The target was a DUF1330 domain-containing protein from Kibdelosporangium, possibly a single domain of a longer chain, and the binder was an antibody Fv.

Target sequence: MSAYLLVEAKVRDESAVPAYNVLAARSIAQYDGRYLVRGASAEAENGEPLPSDQVVGVIEFPSMARLKQWHRSPEYAEAMAVRDRAVDVRLLFVDGNV

Starting antibody: VH: EVQLQQSGAEIVRSGASVKLSCAASGFTSNHILIHWVKQRPEQGLEWIGWILISQGITAYAPKFQGKATMTADTSSNTAYLQLSRLTSEDTAVYFCNGLDLTNRKEDEQYWGQGTTLTVSS VL: DVLMTQTPLSLPVSLGDQASISCRSSQSLVYSNGYTALEWYLQKPGQSPKLLIYKVSNRASGVPDRFSGSGSGTDFTLKISRVEAEDLGVYYCFQHLGDPYTFGGGTKLEIK

Folding the sequences together gives this model.
Amino acid sequence: MSAYLLVEAKVRDESAVPAYNVLAARSIAQYDGRYLVRGASAEAENGEPLPSDQVVGVIEFPSMARLKQWHRSPEYAEAMAVRDRAVDVRLLFVDGNV
Amino acid sequence: EVQLQQSGAEIVRSGASVKLSCAASGFTSNHILIHWVKQRPEQGLEWIGWILISQGITAYAPKFQGKATMTADTSSNTAYLQLSRLTSEDTAVYFCNGLDLTNRKEDEQYWGQGTTLTVSS
Amino acid sequence: DVLMTQTPLSLPVSLGDQASISCRSSQSLVYSNGYTALEWYLQKPGQSPKLLIYKVSNRASGVPDRFSGSGSGTDFTLKISRVEAEDLGVYYCFQHLGDPYTFGGGTKLEIK
Repeated sequence: MSAYLLVEAKVRDESAVPAYNVLAARSIAQYDGRYLVRGASAEAENGEPLPSDQVVGVIEFPSMARLKQWHRSPEYAEAMAVRDRAVDVRLLFVDGNV
Repeated sequence: EVQLQQSGAEIVRSGASVKLSCAASGFTSNHILIHWVKQRPEQGLEWIGWILISQGITAYAPKFQGKATMTADTSSNTAYLQLSRLTSEDTAVYFCNGLDLTNRKEDEQYWGQGTTLTVSS
Repeated sequence: DVLMTQTPLSLPVSLGDQASISCRSSQSLVYSNGYTALEWYLQKPGQSPKLLIYKVSNRASGVPDRFSGSGSGTDFTLKISRVEAEDLGVYYCFQHLGDPYTFGGGTKLEIK
């Protein structure tokens, strides 16, 4: 049913982040994505802790197909073109059963 | 060579408008984040806002909303700052500062040479 | 607005002296990710500003190691261990966390 984009982000240059965020958020909205968590810190209950300089995002999409369409979209490509100065990210695509 | 070339000095009457330019050359793309900064004589620096040339998206300091309008031309890789309803308070040097957002070097930035604006009564 | 207060406003020195410039912000400059949005700039007479220090303490490329930045939260310091003639000019701190971004009022480093 829903699919989830999990984001781990480390900021490189704060001055570039606002422009990247505008483009990324627009691309997500174009593909019916909805932010559930926007750039929050996270606690590790066990195992390797998330580095203290990283934040977590959770974005819900209507389906895994729609999420992957977003990921390959020209709209997200515009955000990716300005991402490298702003942030380092790890993206995980999670198929939900809810 | 990467450069930001600003337009020449302007003398403009109170109440008029002016449009200043900042032309980017030597960049590998048009993904350039341009900040505009104002410096009045014998005073410090004020941030006006930023514009991303490739997308035309902007952010303004609240003080400059309604005073300043930033635009860009992707074909010439040029950012513009229009100032309206000029008063003596607008007499200043205006700098542009540019960040190449495709570049991972977080300390790399470029400054234009500044444009002197004089508002006469 | 985040108020950035620099002291002193004028700092007369002899060549070879140590110089210290203070910058205080009216609120914390720490992003939610822990990074601190504080930079230092030098503007020499007739020139554009030039980045010296970013993220509180990181020297920009080409900046001599006699420049050092320190501080946290709301209280920041720029030090020059041995002032040279090329260091003269006006120093500004700058924050880019809050909207609008703001500069300190400047500190003029000049010869006695």

The site combined two helical stretches of the target, one running from Glu14 to Arg26 and the other carrying Glu78, Ala81 and Val82. Beside them lay charged loop residues, including Arg12, Asp13, Asp53, Asp84 and Arg85, and strand residues such as Val11 and Asp88.

All structures and binding outcomes here were computed, and none was measured. Numbering is sequential along each chain, with no antibody scheme applied. Antibody residues are labelled heavy or light, and unlabelled ones belong to the target. Each variant was made from and compared with the reference, the best design at that point.

## Heavy L101Q

Heavy Leu101, in CDR-H3, rested against Ala16 and Val82, spanning the two helices. With glutamine there, predicted binding was much weaker, and no reliable complex emerged. A polar amide was probably a poor partner for these nonpolar side chains.

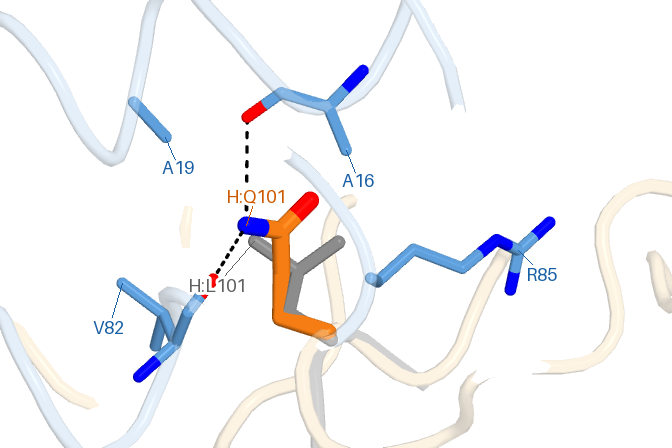
Heavy L101Q near Ala16, Ala19, Val82 and Arg85, with the old side chain in gray, the new one in orange and target residues in blue. Throughout, dashed lines are the polar contacts of just the one model drawn; the discussion ignores those that don't recur across predictions.

## Heavy L33I + I57S

Heavy Leu33 in CDR-H1 only grazed Ser15 and Ala19, while heavy Ile57 in CDR-H2 lay against Val22 and Leu23. The predicted effect of the pair was strongly negative, leaving the antibody's placement uncertain. Serine would give up much of a hydrophobic contact, although neither mutation was tried alone.

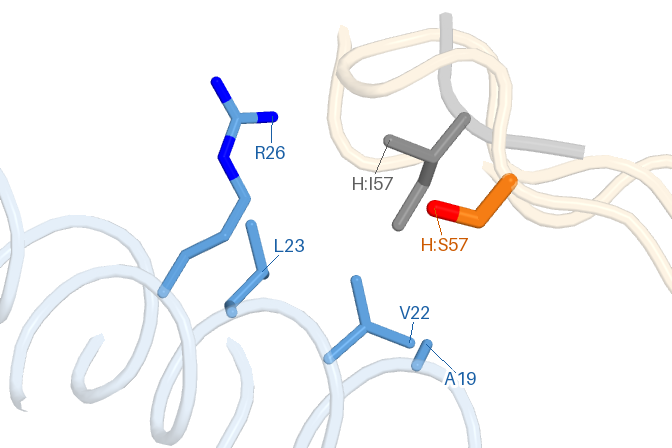
Heavy I57S beside Ala19, Val22, Leu23 and Arg26.

## Light Y35E

Light Tyr35 in CDR-L1 contacted Val11, Glu14 and Asp53, and hydrogen-bonded to Asp53 and the Val11 backbone. Glutamate made predicted binding far weaker, with no dependable docking. It presumably put a negative charge too near two acidic target residues while also removing the ring.

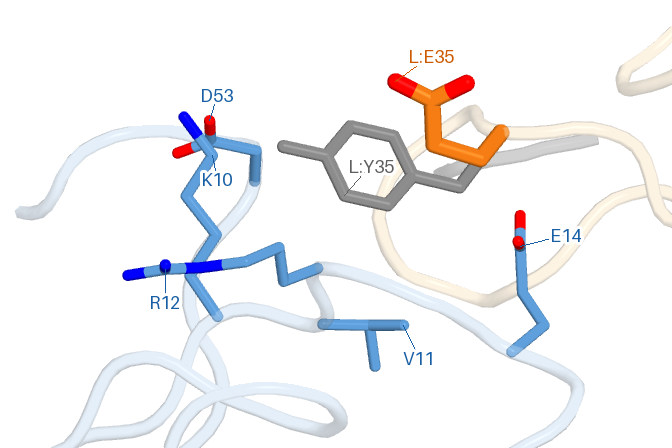
Light Y35E among Lys10, Val11, Arg12, Glu14 and Asp53.

## Heavy E106D

Heavy Glu106 in CDR-H3 lay against Asp13, and its backbone hydrogen-bonded to Arg85. Shortening it to aspartate had a negative predicted effect. The new residue only brushed Arg12, Asp13 and Arg85, and new contacts from heavy Gln55 to Glu78 and light Asn33 to Asp53 did not compensate. Since the charge was unchanged, reach or loop shape probably mattered.

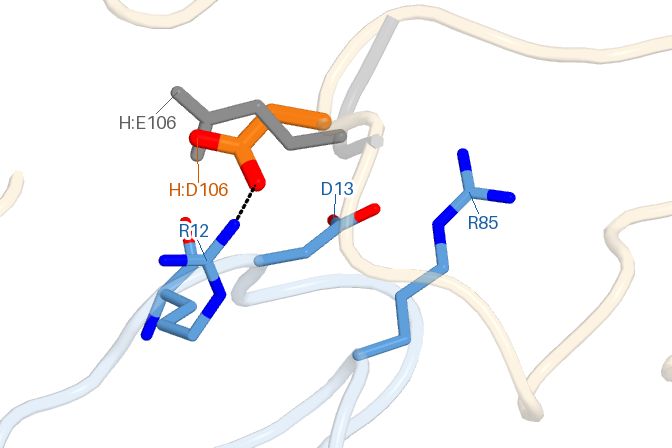
Heavy E106D with Arg12, Asp13 and Arg85.

## Heavy H31Y

Heavy His31 in CDR-H1 sat against Ala81 and Val82. Predicted binding was weaker with tyrosine. The larger ring kept both contacts and reached Glu78, and a few contacts formed elsewhere. However, heavy Arg104 lost its Asp88 salt bridge and its hydrogen bond to Arg12, and heavy Glu106 lost its bond to Arg85. The added bulk may have shifted how CDR-H3 was seated.

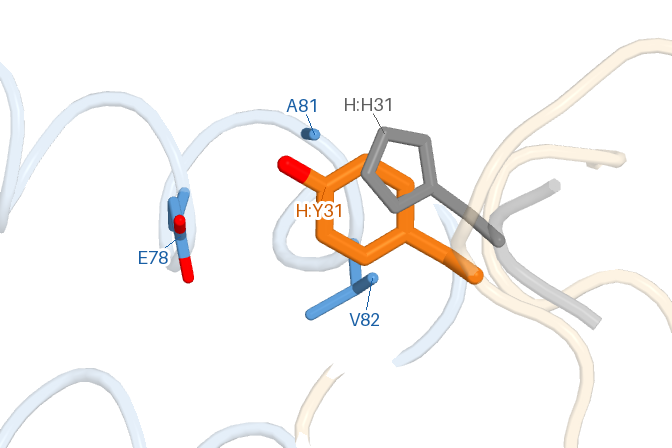
Heavy H31Y next to Glu78, Ala81 and Val82.

## Heavy L101F

This variant put phenylalanine in place of heavy Leu101, the contact with Ala16 and Val82. The predicted effect was strongly negative, and the complex could not be modelled with confidence. Taken with the glutamine result, this suggested that the position needed leucine's shape as well as its hydrophobicity.

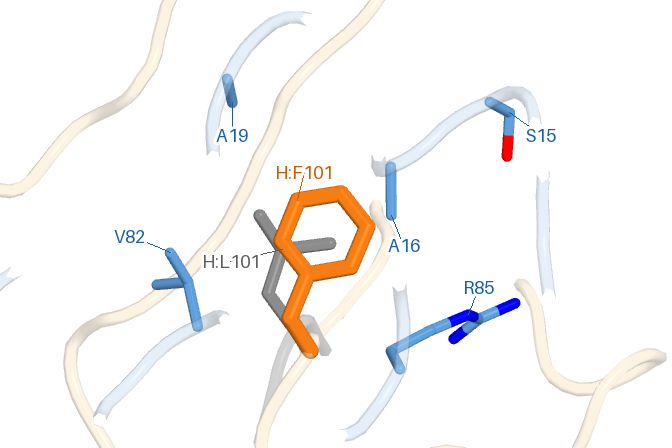
Heavy L101F overlaid on the reference pose, with Ser15, Ala16, Ala19, Val82 and Arg85.

## Heavy T102Y

Heavy Thr102 in CDR-H3 made only glancing contact with Ala81. Tyrosine gave much weaker predicted binding and no settled arrangement of the partners. So slight a contact did not explain the loss, but the ring may have crowded the helix or disturbed the antibody loop.

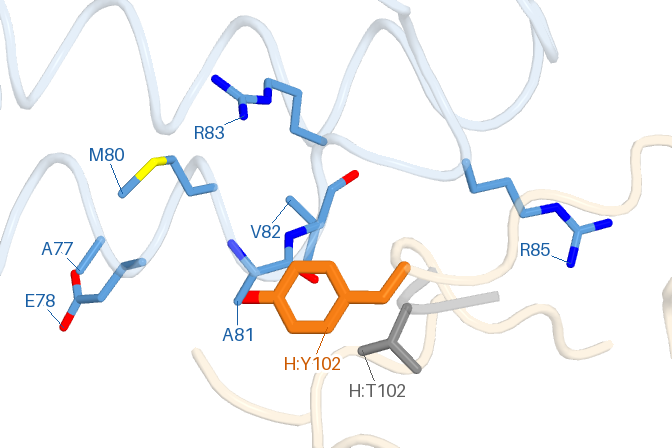
Heavy T102Y overlaid on the reference pose, near Glu78, Ala81, Val82 and Arg85.

## Heavy L101Y + light Y31R

Heavy Leu101 contacted Ala16 and Val82, and light Tyr31 in CDR-L1 lay against Glu14. When both were replaced, predicted binding was far weaker and no trustworthy pose remained. The phenylalanine variant made the ring at heavy 101 a likely culprit, so little could be concluded about arginine beside Glu14.

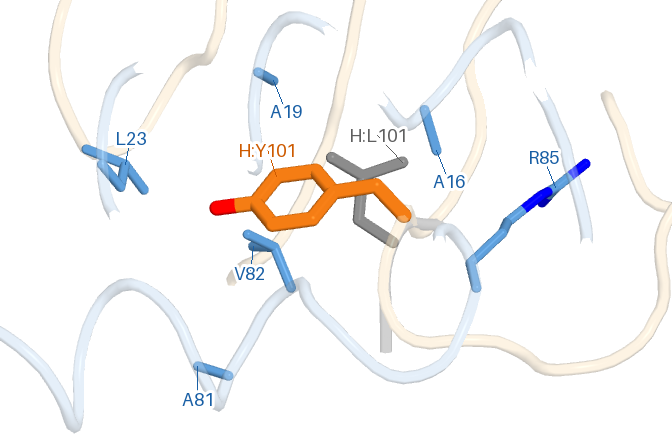
Heavy L101Y overlaid on the reference pose, with Ala16, Ala19, Val82 and Arg85 among its neighbors.

## Heavy I57L + R104L

Heavy Ile57 touched Val22 and Leu23. Heavy Arg104 in CDR-H3 formed a salt bridge with Asp88 and lay against Asp84 and the like-charged Arg12, to which its backbone also hydrogen-bonded. The two leucines had a strongly negative predicted effect, and the docking became unreliable. Losing the salt bridge was a plausible cause, but the altered branching at heavy 57 could also have contributed.

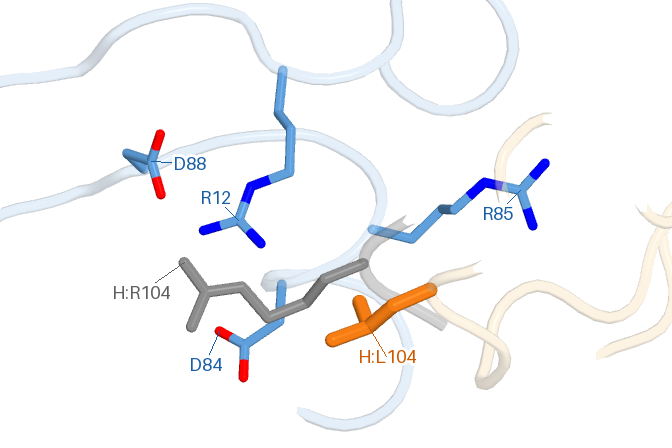
Heavy R104L among Arg12, Asp84, Arg85 and Asp88.

## Light Y35H + K55R

Light Tyr35 contacted Val11, Glu14 and Asp53, with hydrogen bonds to Val11 and Asp53, while light Lys55 in CDR-L2 bonded to the Arg12 backbone. Predicted binding was stronger, and this variant became the reference.

Light His35 gave up the tyrosine's bonds for one to Glu14, and light Arg55 kept the Arg12 bond while adding a salt bridge to Glu14. Light His96 lost contact with that glutamate, but heavy Leu52 reached Val82, heavy Gln55 bonded to Arg26 and heavy Leu101 met Arg85. Better pairing with the Glu14 carboxylate may have helped, though the credit could not be divided between the mutations.

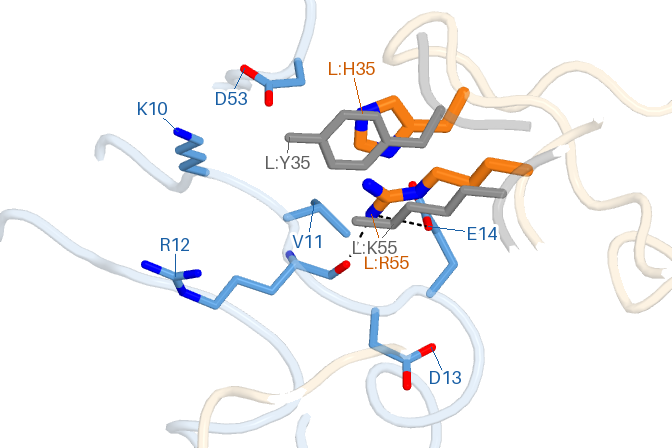
Light Y35H + K55R around Val11, Arg12, Glu14 and Asp53.

## Heavy L101Q + T102P

Heavy Leu101 now touched Ala16, Val82 and Arg85 and shared a main-chain hydrogen bond with Arg85, while heavy Thr102 skimmed Ala81 and Asp84. The predicted effect was again strongly negative, with no well-defined complex. Glutamine alone had been enough to do this earlier, so any further cost of proline's constrained backbone was hidden.

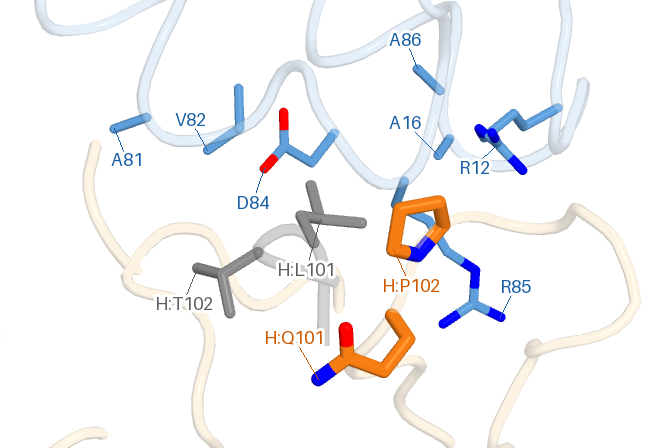
Heavy L101Q + T102P overlaid on the reference pose, near Ala16, Ala81, Val82, Asp84 and Arg85.

## Light N33S

Light Asn33 in CDR-L1 hydrogen-bonded to Glu14 and lay against Asp53. Serine had a positive predicted effect and was carried into the reference. It kept the Glu14 bond and settled against Val11, while heavy Glu106 gained contact with Arg12. The smaller hydroxyl side chain probably fitted this spot more easily. Light Arg55 lost its salt bridge to Glu14, so that pairing was apparently dispensable.

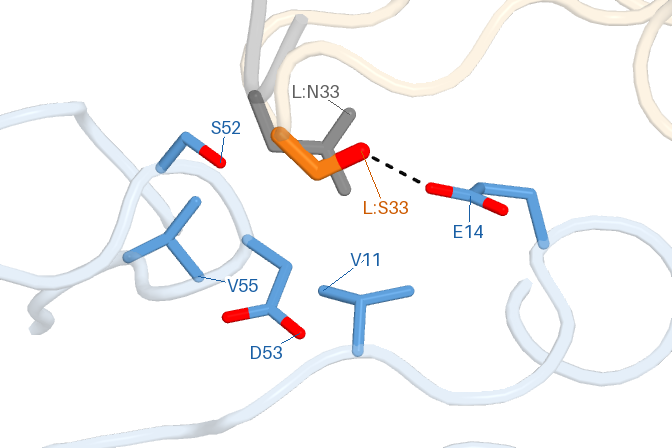
Light N33S with Val11, Glu14, Ser52, Asp53 and Val55.

## Light Y101F

Light Tyr101 in CDR-L3 came just within reach of Pro18. Removing its hydroxyl made predicted binding weaker. Phenylalanine held no consistent target contact, although heavy Gln55 gained one with Glu78. The contacts offered little explanation, and the hydroxyl may have served within the antibody itself.

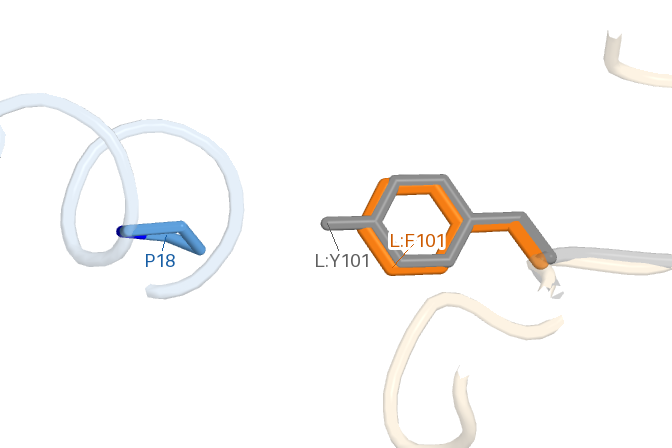
Light Y101F and Pro18.

## Heavy E106Y + light H96Y

In this reference, heavy Glu106 lay against Arg12 and Asp13, formed a salt bridge with Arg12 and bonded to Arg85 through its backbone. Light His96 in CDR-L3 was again touching Glu14. The predicted effect of the two tyrosines was negative.

Heavy Tyr106 stayed against Arg12 and Asp13 but made neither polar interaction, while light Tyr96 touched Glu14 and Ser15. Heavy Gln55 and Asn103 gained bonds to Glu78 and Arg85 respectively, but heavy Leu52 left Val82, heavy Leu99 left Arg85, and heavy Leu101 lost its main-chain bond. A looser hold on Arg85 seemed a likely cause, though neither mutation could be singled out.

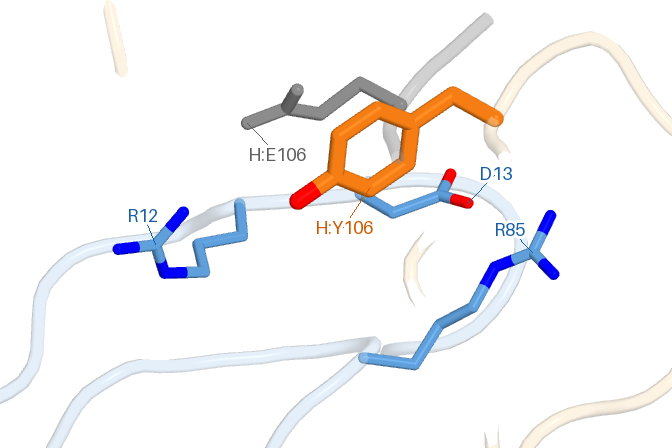
Heavy E106Y beside Arg12, Asp13 and Arg85.

## Light R55W

Light Arg55 hydrogen-bonded to the Arg12 backbone. With tryptophan, predicted binding was weaker. The indole lay against Arg12 and bonded to Glu14, but the original bond disappeared. Heavy Leu101 also lost its hold on Arg85, and light Ser32 its bond to the Gly39 backbone. The rigid ring may have displaced the antibody where flexible lysine or arginine had fitted.

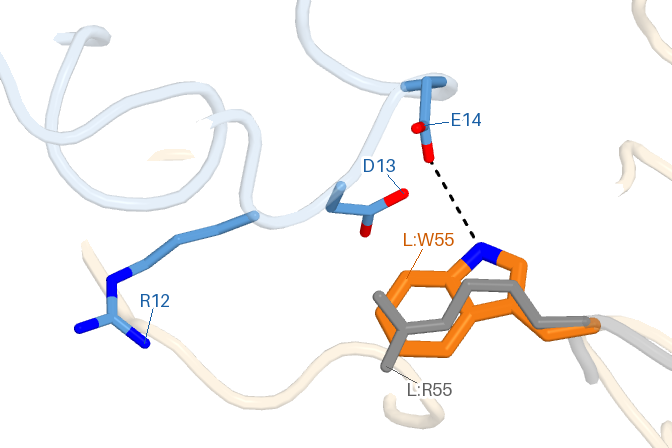
Light R55W with Arg12, Asp13 and Glu14.

## Heavy N103S

Heavy Asn103 in CDR-H3 shared a main-chain hydrogen bond with Arg85. Serine gave stronger predicted binding, and the variant became the reference. The contacts did not explain the gain: heavy Ser103 only skimmed Asp84 and Arg85, and both the heavy Glu106 salt bridge to Arg12 and the light His35 bond to Glu14 were lost. A smaller residue may have eased the loop's conformation.

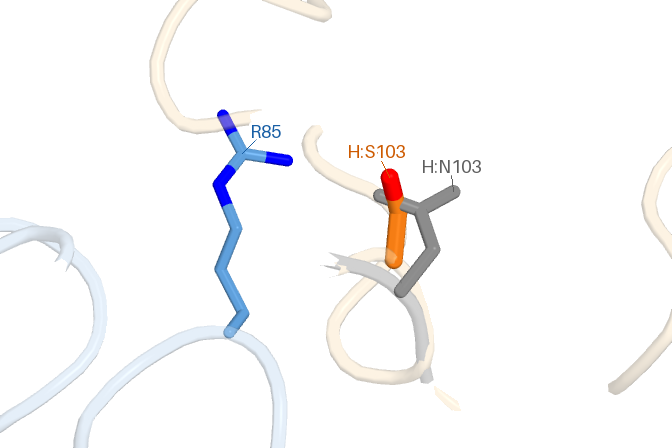
Heavy N103S near Arg85.

## Heavy Q55R

Heavy Gln55 in CDR-H2 rested against Leu23. Arginine left predicted binding essentially unchanged and was not carried forward. It kept the Leu23 contact and added a salt bridge to Glu78, and light His96 gained Ser15, but heavy Lys105 lost its backbone bond to Arg85. The gains and the loss may have cancelled, or the new charge pair may have been worth little.

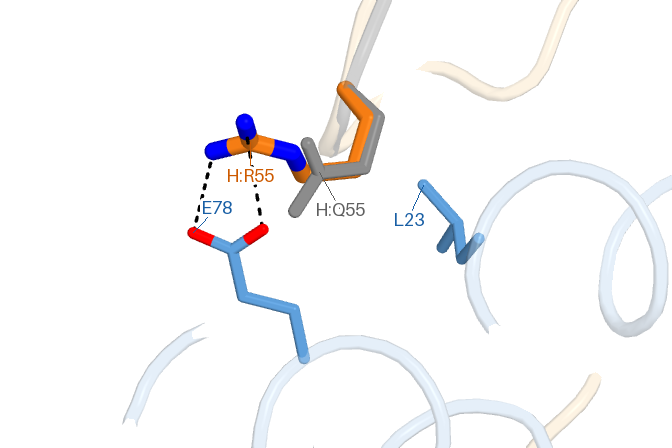
Heavy Q55R with Leu23 and Glu78.

## The final design and its interface

The best design overall carried heavy N103S and light N33S + Y35H + K55R. Its predicted binding was much stronger than that of the starting antibody, and its interface was modelled with confidence.

Final antibody: VH: EVQLQQSGAEIVRSGASVKLSCAASGFTSNHILIHWVKQRPEQGLEWIGWILISQGITAYAPKFQGKATMTADTSSNTAYLQLSRLTSEDTAVYFCNGLDLTSRKEDEQYWGQGTTLTVSS VL: DVLMTQTPLSLPVSLGDQASISCRSSQSLVYSSGHTALEWYLQKPGQSPKLLIYRVSNRASGVPDRFSGSGSGTDFTLKISRVEAEDLGVYYCFQHLGDPYTFGGGTKLEIK

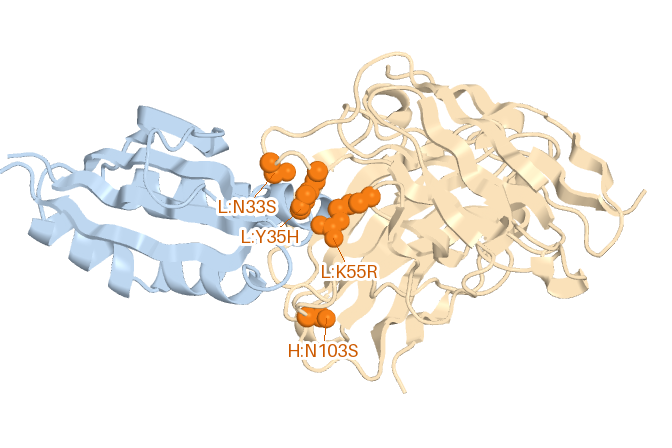
The whole final complex, with the target in pale blue, the antibody in pale orange and the side chains that differ from the start as orange spheres.

The predictions favored an intact CDR-H3 wrapped around Arg85. Heavy Leu99 lay against that arginine, and the backbones of heavy Asp100, Leu101, Lys105, Glu106 and Glu108 hydrogen-bonded to it. Heavy 101 was best left as leucine, against Ala16 and Val82, with both amide and aromatic replacements disfavored. Threonine was preferred to tyrosine at heavy 102, serine to asparagine at heavy 103, and glutamate to aspartate at heavy 106. Heavy Arg104 paired with Asp84 and Asp88, which argued for a positive charge there, although it was never changed alone.

On the helices, the models favored keeping hydrophobic cover from heavy Trp50 over Pro18 and Ala19, heavy Leu52 over Val82, and heavy Ile57 over Ala19, Val22 and Leu23. Histidine was preferred to tyrosine at heavy 31, while heavy 55 accepted glutamine or arginine.

Around Val11, Glu14 and Asp53, the predictions favored compact polar residues, namely light Ser33 and His35, the latter introduced together with light Arg55. They disfavored an acid at light 35, tryptophan at light 55 and removal of the light Tyr101 hydroxyl. Above all, they argued against adding aromatic bulk to gain a local contact, which repeatedly coincided with lost bonds to Arg85 or an uncertain complex.